# Side-chain replacements in a minibinder against a DUF4136 domain-containing protein

Target, a DUF4136 domain-containing protein from a Flavobacteriales bacterium: MNTQRAIWIIALAALGWSACESDDVLIDPGFDYFPVERGRYVDYEVDSIYHDVPSGIQDTFHFYVRELIDTTYFDAESRPTNRIERYYKEELADDWTIRDVWVANRTNSTGEKVEENVRFVKMVFPVEPDVMWDGNAQNTMDTWDYSYDDLFNPKTIGDTTYASTVTIIQRDVENLIQSEQAREIYAQGVGMVYKELDTLKFTLENGISELETGVELQMTAIATGVLE

Starting minibinder, 88 residues: MSEEELLEEIEELLEEVAEKILELRRKRLGMKPRRFERPRVEFSEGGVEEALEEFFRALGIPSEGFTLEDYIEALRELAREYEEELAK

Co-folded model of the target and the binder:
Amino acid sequence: MNTQRAIWIIALAALGWSACESDDVLIDPGFDYFPVERGRYVDYEVDSIYHDVPSGIQDTFHFYVRELIDTTYFDAESRPTNRIERYYKEELADDWTIRDVWVANRTNSTGEKVEENVRFVKMVFPVEPDVMWDGNAQNTMDTWDYSYDDLFNPKTIGDTTYASTVTIIQRDVENLIQSEQAREIYAQGVGMVYKELDTLKFTLENGISELETGVELQMTAIATGVLE
Amino acid sequence: MSEEELLEEIEELLEEVAEKILELRRKRLGMKPRRFERPRVEFSEGGVEEALEEFFRALGIPSEGFTLEDYIEALRELAREYEEELAK
């Protein structure tokens, strides 16, 4: 029947009901964790593993991506939209080659990104503890409850220590037949500096949960800046 | 024990066994131990006995004709066996 879990609902209810006592106080919403200014870029080192154990496949991938906000335009709904050029290279010493175009929209309430024609609600504003939202609210994928974790703390990502970061937990599911782990870390004035997305399926046979198929993906910022 | 008490015990033991299987999987994959979270294994909609039979089938253990007390004893033995495996 209905699979609604009382424990799950109770935990959610405990998180988000408090009225903000400081409704009259100006609160920094955290917009600069999701910057959209033209010229801003982040370069990533990307590592990925694809598994298909029944087929004997374990493919590894290592490459680099630049995401550059190159212009602003109005989309079909007349929303200010920030165009993201995505560049690719296989080796650090190679030249960048443009690979695709994504978009981002930041409003007073959300930071959204369209990745391969799927709109994700990456952040909600104001950034504060105990907030939960559906990252897939603007697309057709199953609900994934995003939440903030480890707010406003420094983190070292790659060779850089970022003075203030926020972590977004996007998925944390583990059971006998699956492990889905997804998180992104955003640094103030920079944007995303770390991404982890693991989607693994397992079979349970003779009391052993064994990997069947899936993808592991990490993206780590290695350079950031603003182009003229 | 009442039927309700037996079913509560079974639910607790299922969660314990599932967590031990997950812990063993994490160890085999070289992953760090994680804080316990509720297992996401859900019973089928066919009822408790059907869900238990399905779970035991996935463990490779025939359970034809098991009473609730038989399930409890089997689950306790499984928890001990997985604990021994984890200690290796």

The site lay on target strands and their connecting loops, mixing acidic residues such as D172 and E174 with hydrophobic L176, F202 and L204. Binder helix 1 lay against target E174, N175 and L176, while helices 2 and 3 reached the loop at N206 and G207.

All structures and outcomes here were computational predictions, not measurements. Each candidate was built from and compared with the reference, meaning the best design so far. Replacements always refer to the binder.

## Helix 2 and the target loops

Candidate 1 carried E45V/F55V/G60H. F55 in helix 2 had rested on target L176; in the binder's loops, G60 had grazed target N206 and E45 had no lasting contact. The combination was predicted to be deleterious. H60 packed against N206 and hydrogen-bonded to it, but V55 lost L176, suggesting that the polar gain did not repay the lost hydrophobic packing.

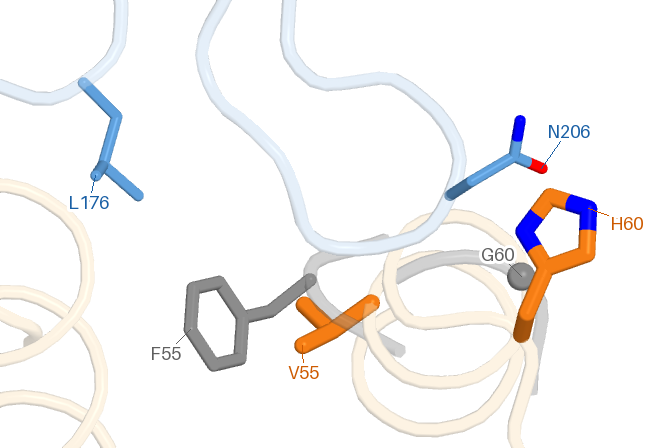
G60H and F55V near target L176 and N206, with old side chains gray, new ones orange and target residues blue. Throughout, dashed lines are the polar contacts of just the one model drawn; the text follows the consensus of the predictions, so the two can differ.

## Helix 1, the long loop and target E174

Candidate 2 introduced E23R at a helix 1 position that did not engage the target. The charge reversal was predicted to be neutral and was not kept. Arginine found no partner either, which probably explains the indifference.

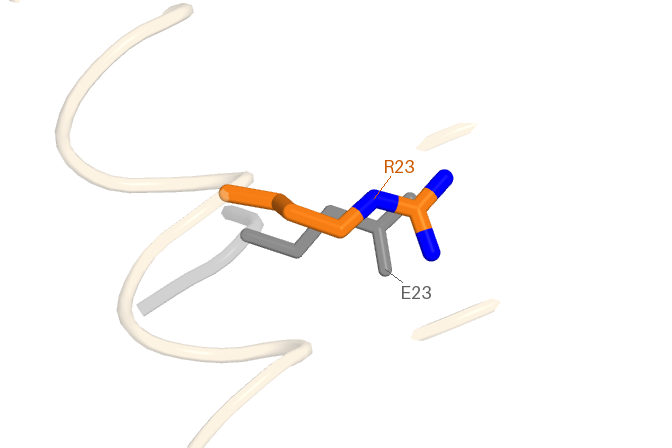
E23R, with no target residue close enough to draw.

Candidate 3 was L22R/Y82G. L22 in helix 1 had packed against target E174, N175 and L176, while Y82 in helix 3 had leaned on target G207 and hydrogen-bonded to its backbone. The pair was predicted to be very harmful, and no reliable binding arrangement emerged. A long, charged side chain may have fitted poorly beside L176, and glycine may have loosened helix 3, but the effects could not be separated.

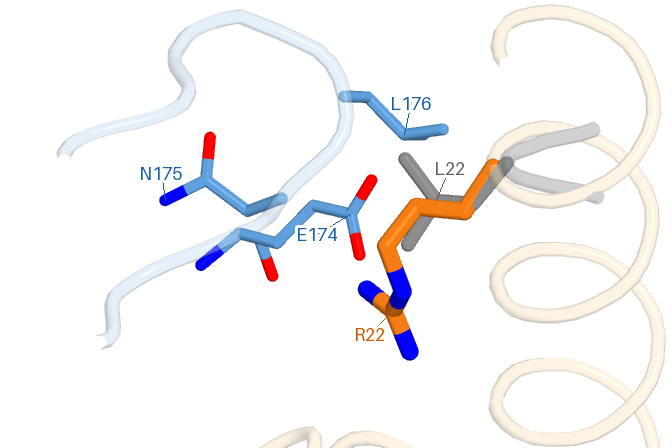
L22R, overlaid on the earlier pose, beside target E174, N175 and L176.

Candidate 4 combined R25L/Y82F. R25 in helix 1 had formed a salt bridge with target E174, hydrogen-bonded to S209 and the backbones of N175 and L176, and packed against F202 and S209. Y82 had bonded to target G207. These replacements were predicted to be strongly deleterious, leaving the binder's placement uncertain. Both removed hydrogen-bonding groups, so either could have been responsible.

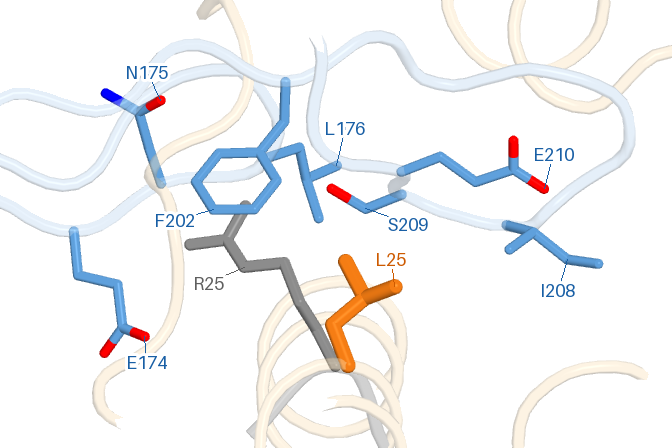
R25L, overlaid on the earlier pose, among target residues including E174, L176, F202 and S209.

In candidate 5, R40H changed a loop residue with no stable target partner. It was predicted to be harmless, and the reference stayed. H40 only brushed target N175, apparently too lightly to matter.

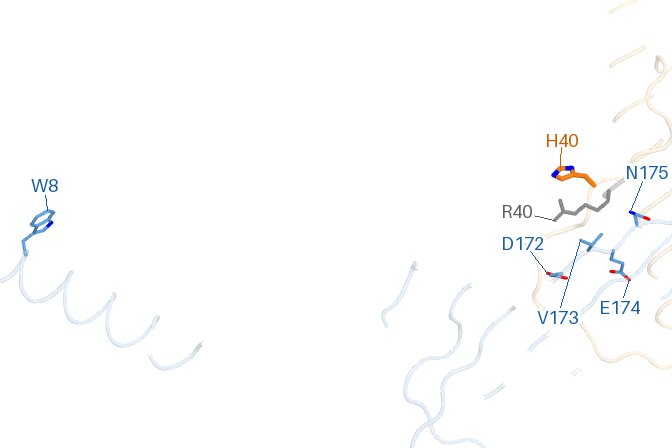
R40H near target W8, D172, V173, E174 and N175.

Candidate 6 carried R25M/E37K. R25 had linked target E174, S209 and the nearby backbone, while loop residue E37 had sat near the like-charged target D172. The result was predicted to be severely harmful, with no dependable docking. Lysine might have relieved repulsion, but any such benefit was probably outweighed by methionine's inability to reproduce arginine's polar bonds.

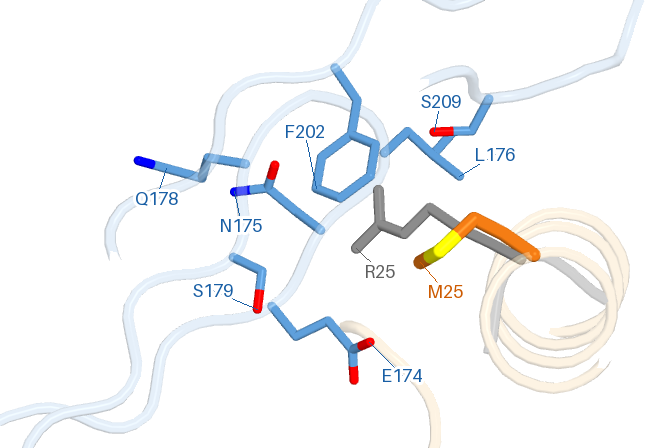
R25M, overlaid on the earlier pose, near target E174, L176, F202 and S209.

Candidate 7, R25M/R28F/E37L, altered those same positions plus R28 in helix 1, which had hydrogen-bonded to the backbone of target S209. It too was predicted to be highly deleterious, and the complex could not be modelled confidently. The recurring loss of R25 pointed to that residue, although it was never replaced alone.

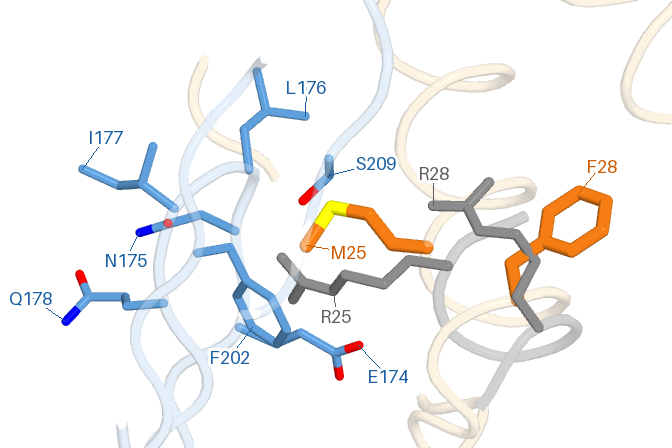
R25M and R28F near target E174, L176, F202 and S209.

Candidate 8 was L22I/R38H/V41R. L22 had lain against target E174, N175 and L176, whereas loop residues R38 and V41 had no persistent contacts. The set was predicted to be beneficial and became the reference. I22 kept the same neighbours, and H38 and R41 remained unengaged. Isoleucine may have fitted better, but the contacts did not explain the gain.

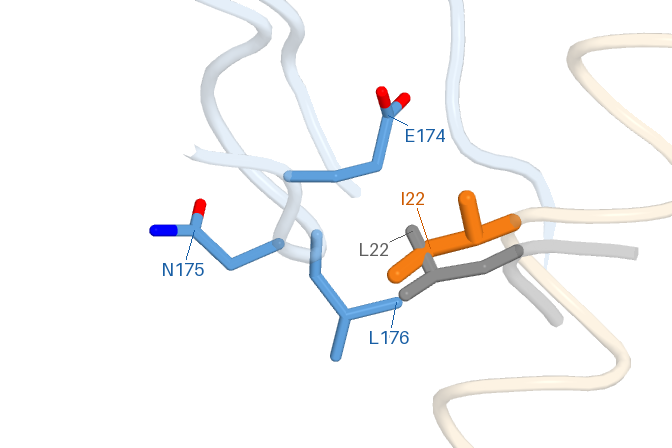
L22I beside target E174, N175 and L176.

## The target's strand surface

Candidate 9 made one replacement, M31R, at a loop position without a regular target contact. It was predicted to be neutral and was not carried forward. R31 did form salt bridges with target D198 and E216; perhaps the cost of stripping water from these charges offset their attraction.

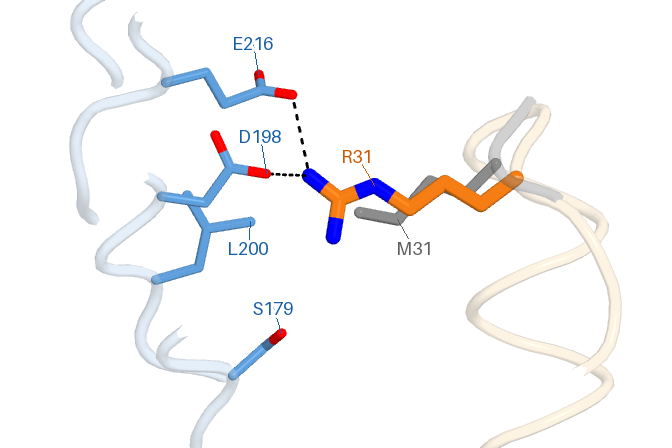
M31R near target S179, D198, L200 and E216.

Candidate 10 combined R25P/L29K/L59I. In helix 1, R25 had held its polar network around target E174 and L29 had covered target F202; L59 in helix 2 had skimmed target N206 and G207. Together they were predicted to be very harmful, with no trustworthy pose. Proline probably both erased the network and distorted the helix, though placing lysine beside an aromatic ring in place of leucine may also have cost packing.

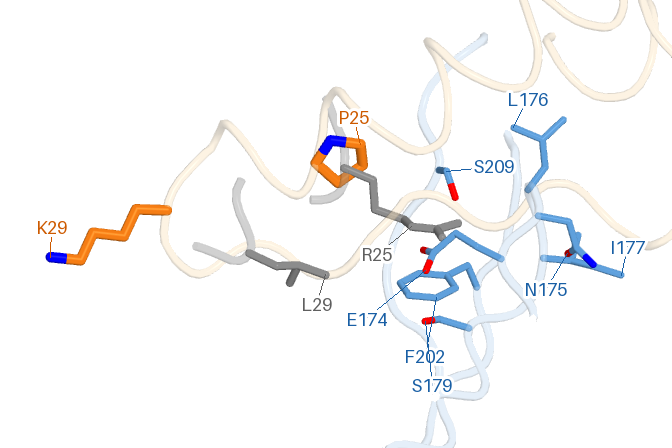
R25P and L29K, overlaid on the earlier pose, near target E174, L176, F202 and S209.

Candidate 11 carried R26Y/F36W/A58R. R26 in helix 1 had paired with the charge of target E174, and loop residue F36 had packed against that glutamate. A58 in helix 2 had touched target L204 and made backbone hydrogen bonds with N206 and G207. This set was predicted to be strongly deleterious, and its binding geometry was unresolved. The lost salt bridge or crowding by larger side chains could each have contributed.

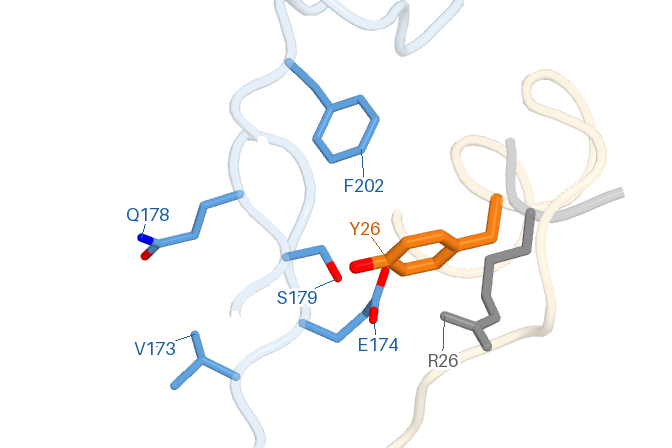
R26Y, overlaid on the earlier pose, near target V173, E174, Q178, S179 and F202.

## Around target L176 and the edges of the site

Candidate 12 was A18F/A58S/L59F. A18 in helix 1 had contacted target L176, A58 had met target L204 and the N206–G207 backbone, and L59 had lightly touched that loop. The trio was predicted to be harmful. F18 still met L176 and F59 packed against G207, but S58 retained only the backbone bond to N206, and binder F55 lost L176. Added bulk may have displaced helix 2, while serine probably suited L204 less well than alanine.

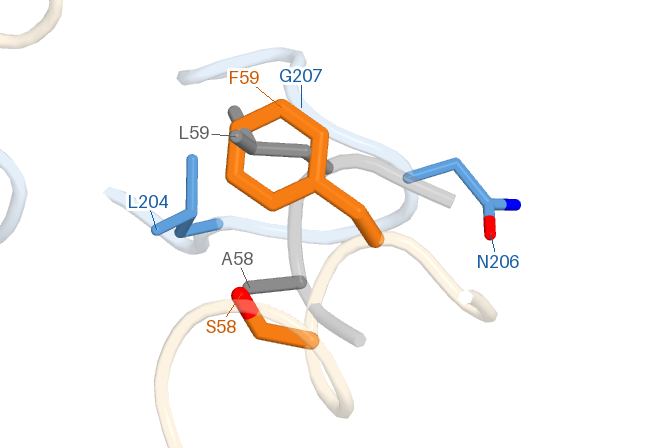
A58S and L59F beside target L204, N206 and G207.

Candidate 13 placed E23N in helix 1, where glutamate had no lasting target contact. The replacement was predicted to be helpful and joined the reference. N23 did not engage the target either, but binder F43 now packed against target L176. The effect was presumably indirect, and removing negative charge was an insufficient explanation, since E23R had made little difference earlier.

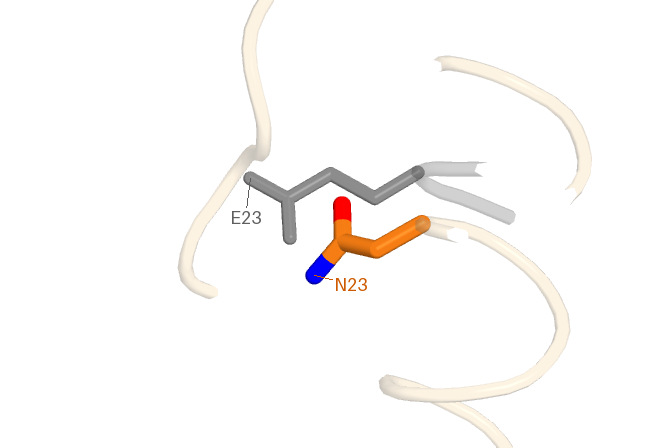
E23N, with no target residue near enough to show.

Candidate 14 combined the loop replacements M31R/F36V. M31 had lacked a steady partner, and F36 had rested on target E174. Predicted to be beneficial, the pair was adopted. R31 formed salt bridges with target D198 and E216, and V36 still contacted E174. Binder L29 gained packing against target F202, while binder R34 lost its bridge to E174. Because M31R alone had been neutral in an earlier reference, the gain may have come from F36V or from replacements acting together.

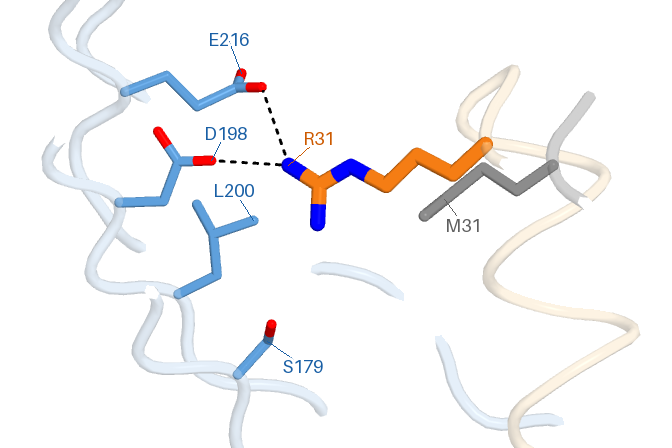
M31R beside target S179, D198, L200 and E216.

Candidate 15 carried A18K/E42K/F55Y. A18 and F55 had both touched target L176, and loop residue E42 had packed against target I177. The combination was predicted to be deleterious. K18 still reached L176 and binder R34 gained packing against target E174, but K42 and Y55 disengaged, and binder P39 lost its backbone hydrogen bond with L176. Larger, more polar side chains may have disturbed the fit around that leucine.

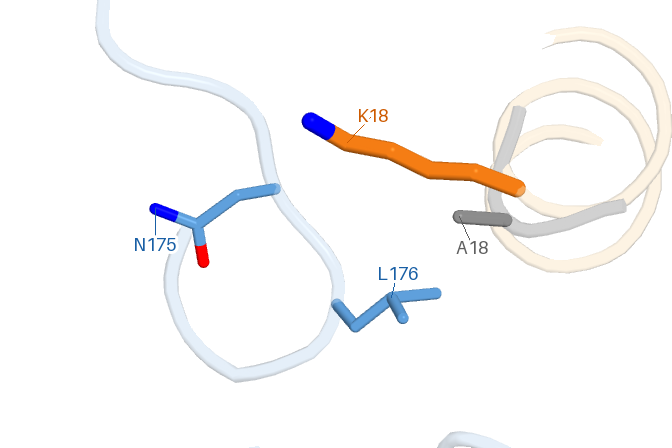
A18K beside target N175 and L176.

## What the target asked of a binder

The best design was candidate 14, carrying L22I/E23N/M31R/F36V/R38H/V41R. It was predicted to be far better than the start, with a confidently modelled interface.

Its sequence: MSEEELLEEIEELLEEVAEKIINLRRKRLGRKPRRVEHPRREFSEGGVEEALEEFFRALGIPSEGFTLEDYIEALRELAREYEEELAK

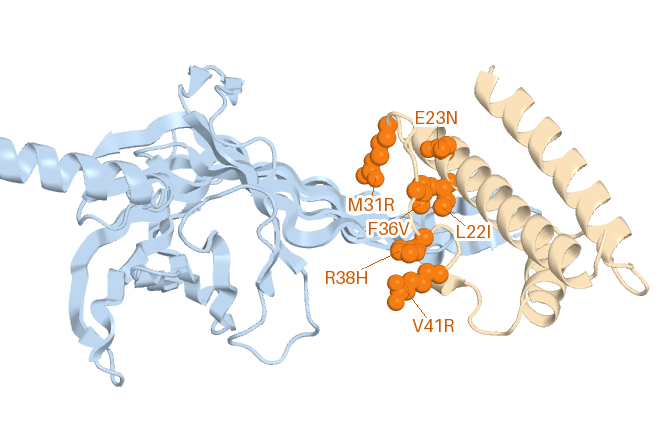
The final complex, with the target pale blue, the binder pale orange and side chains that differ from the start as orange spheres.

The predictions favored a hydrophobic enclosure for target L176, built from a small A18, aliphatic I21 and I22, and aromatic F43 and F55. Binder L29 covered target F202, a small A58 sat against target L204, and Y82 bonded to the backbone of target G207.

They also favored arginines facing the target's acids. Binder R25 appeared central, combining a salt bridge to E174 with hydrogen bonds and packing. R26 also met E174, R34 met D172, and R28 held the S209 backbone. R31 reached D198 and E216, although those bridges alone brought no predicted gain.

The changes to avoid, all inferred from combined replacements, were removing R25, putting charge at position 22, enlarging A18 or A58, and exchanging F55 for a smaller or more polar residue.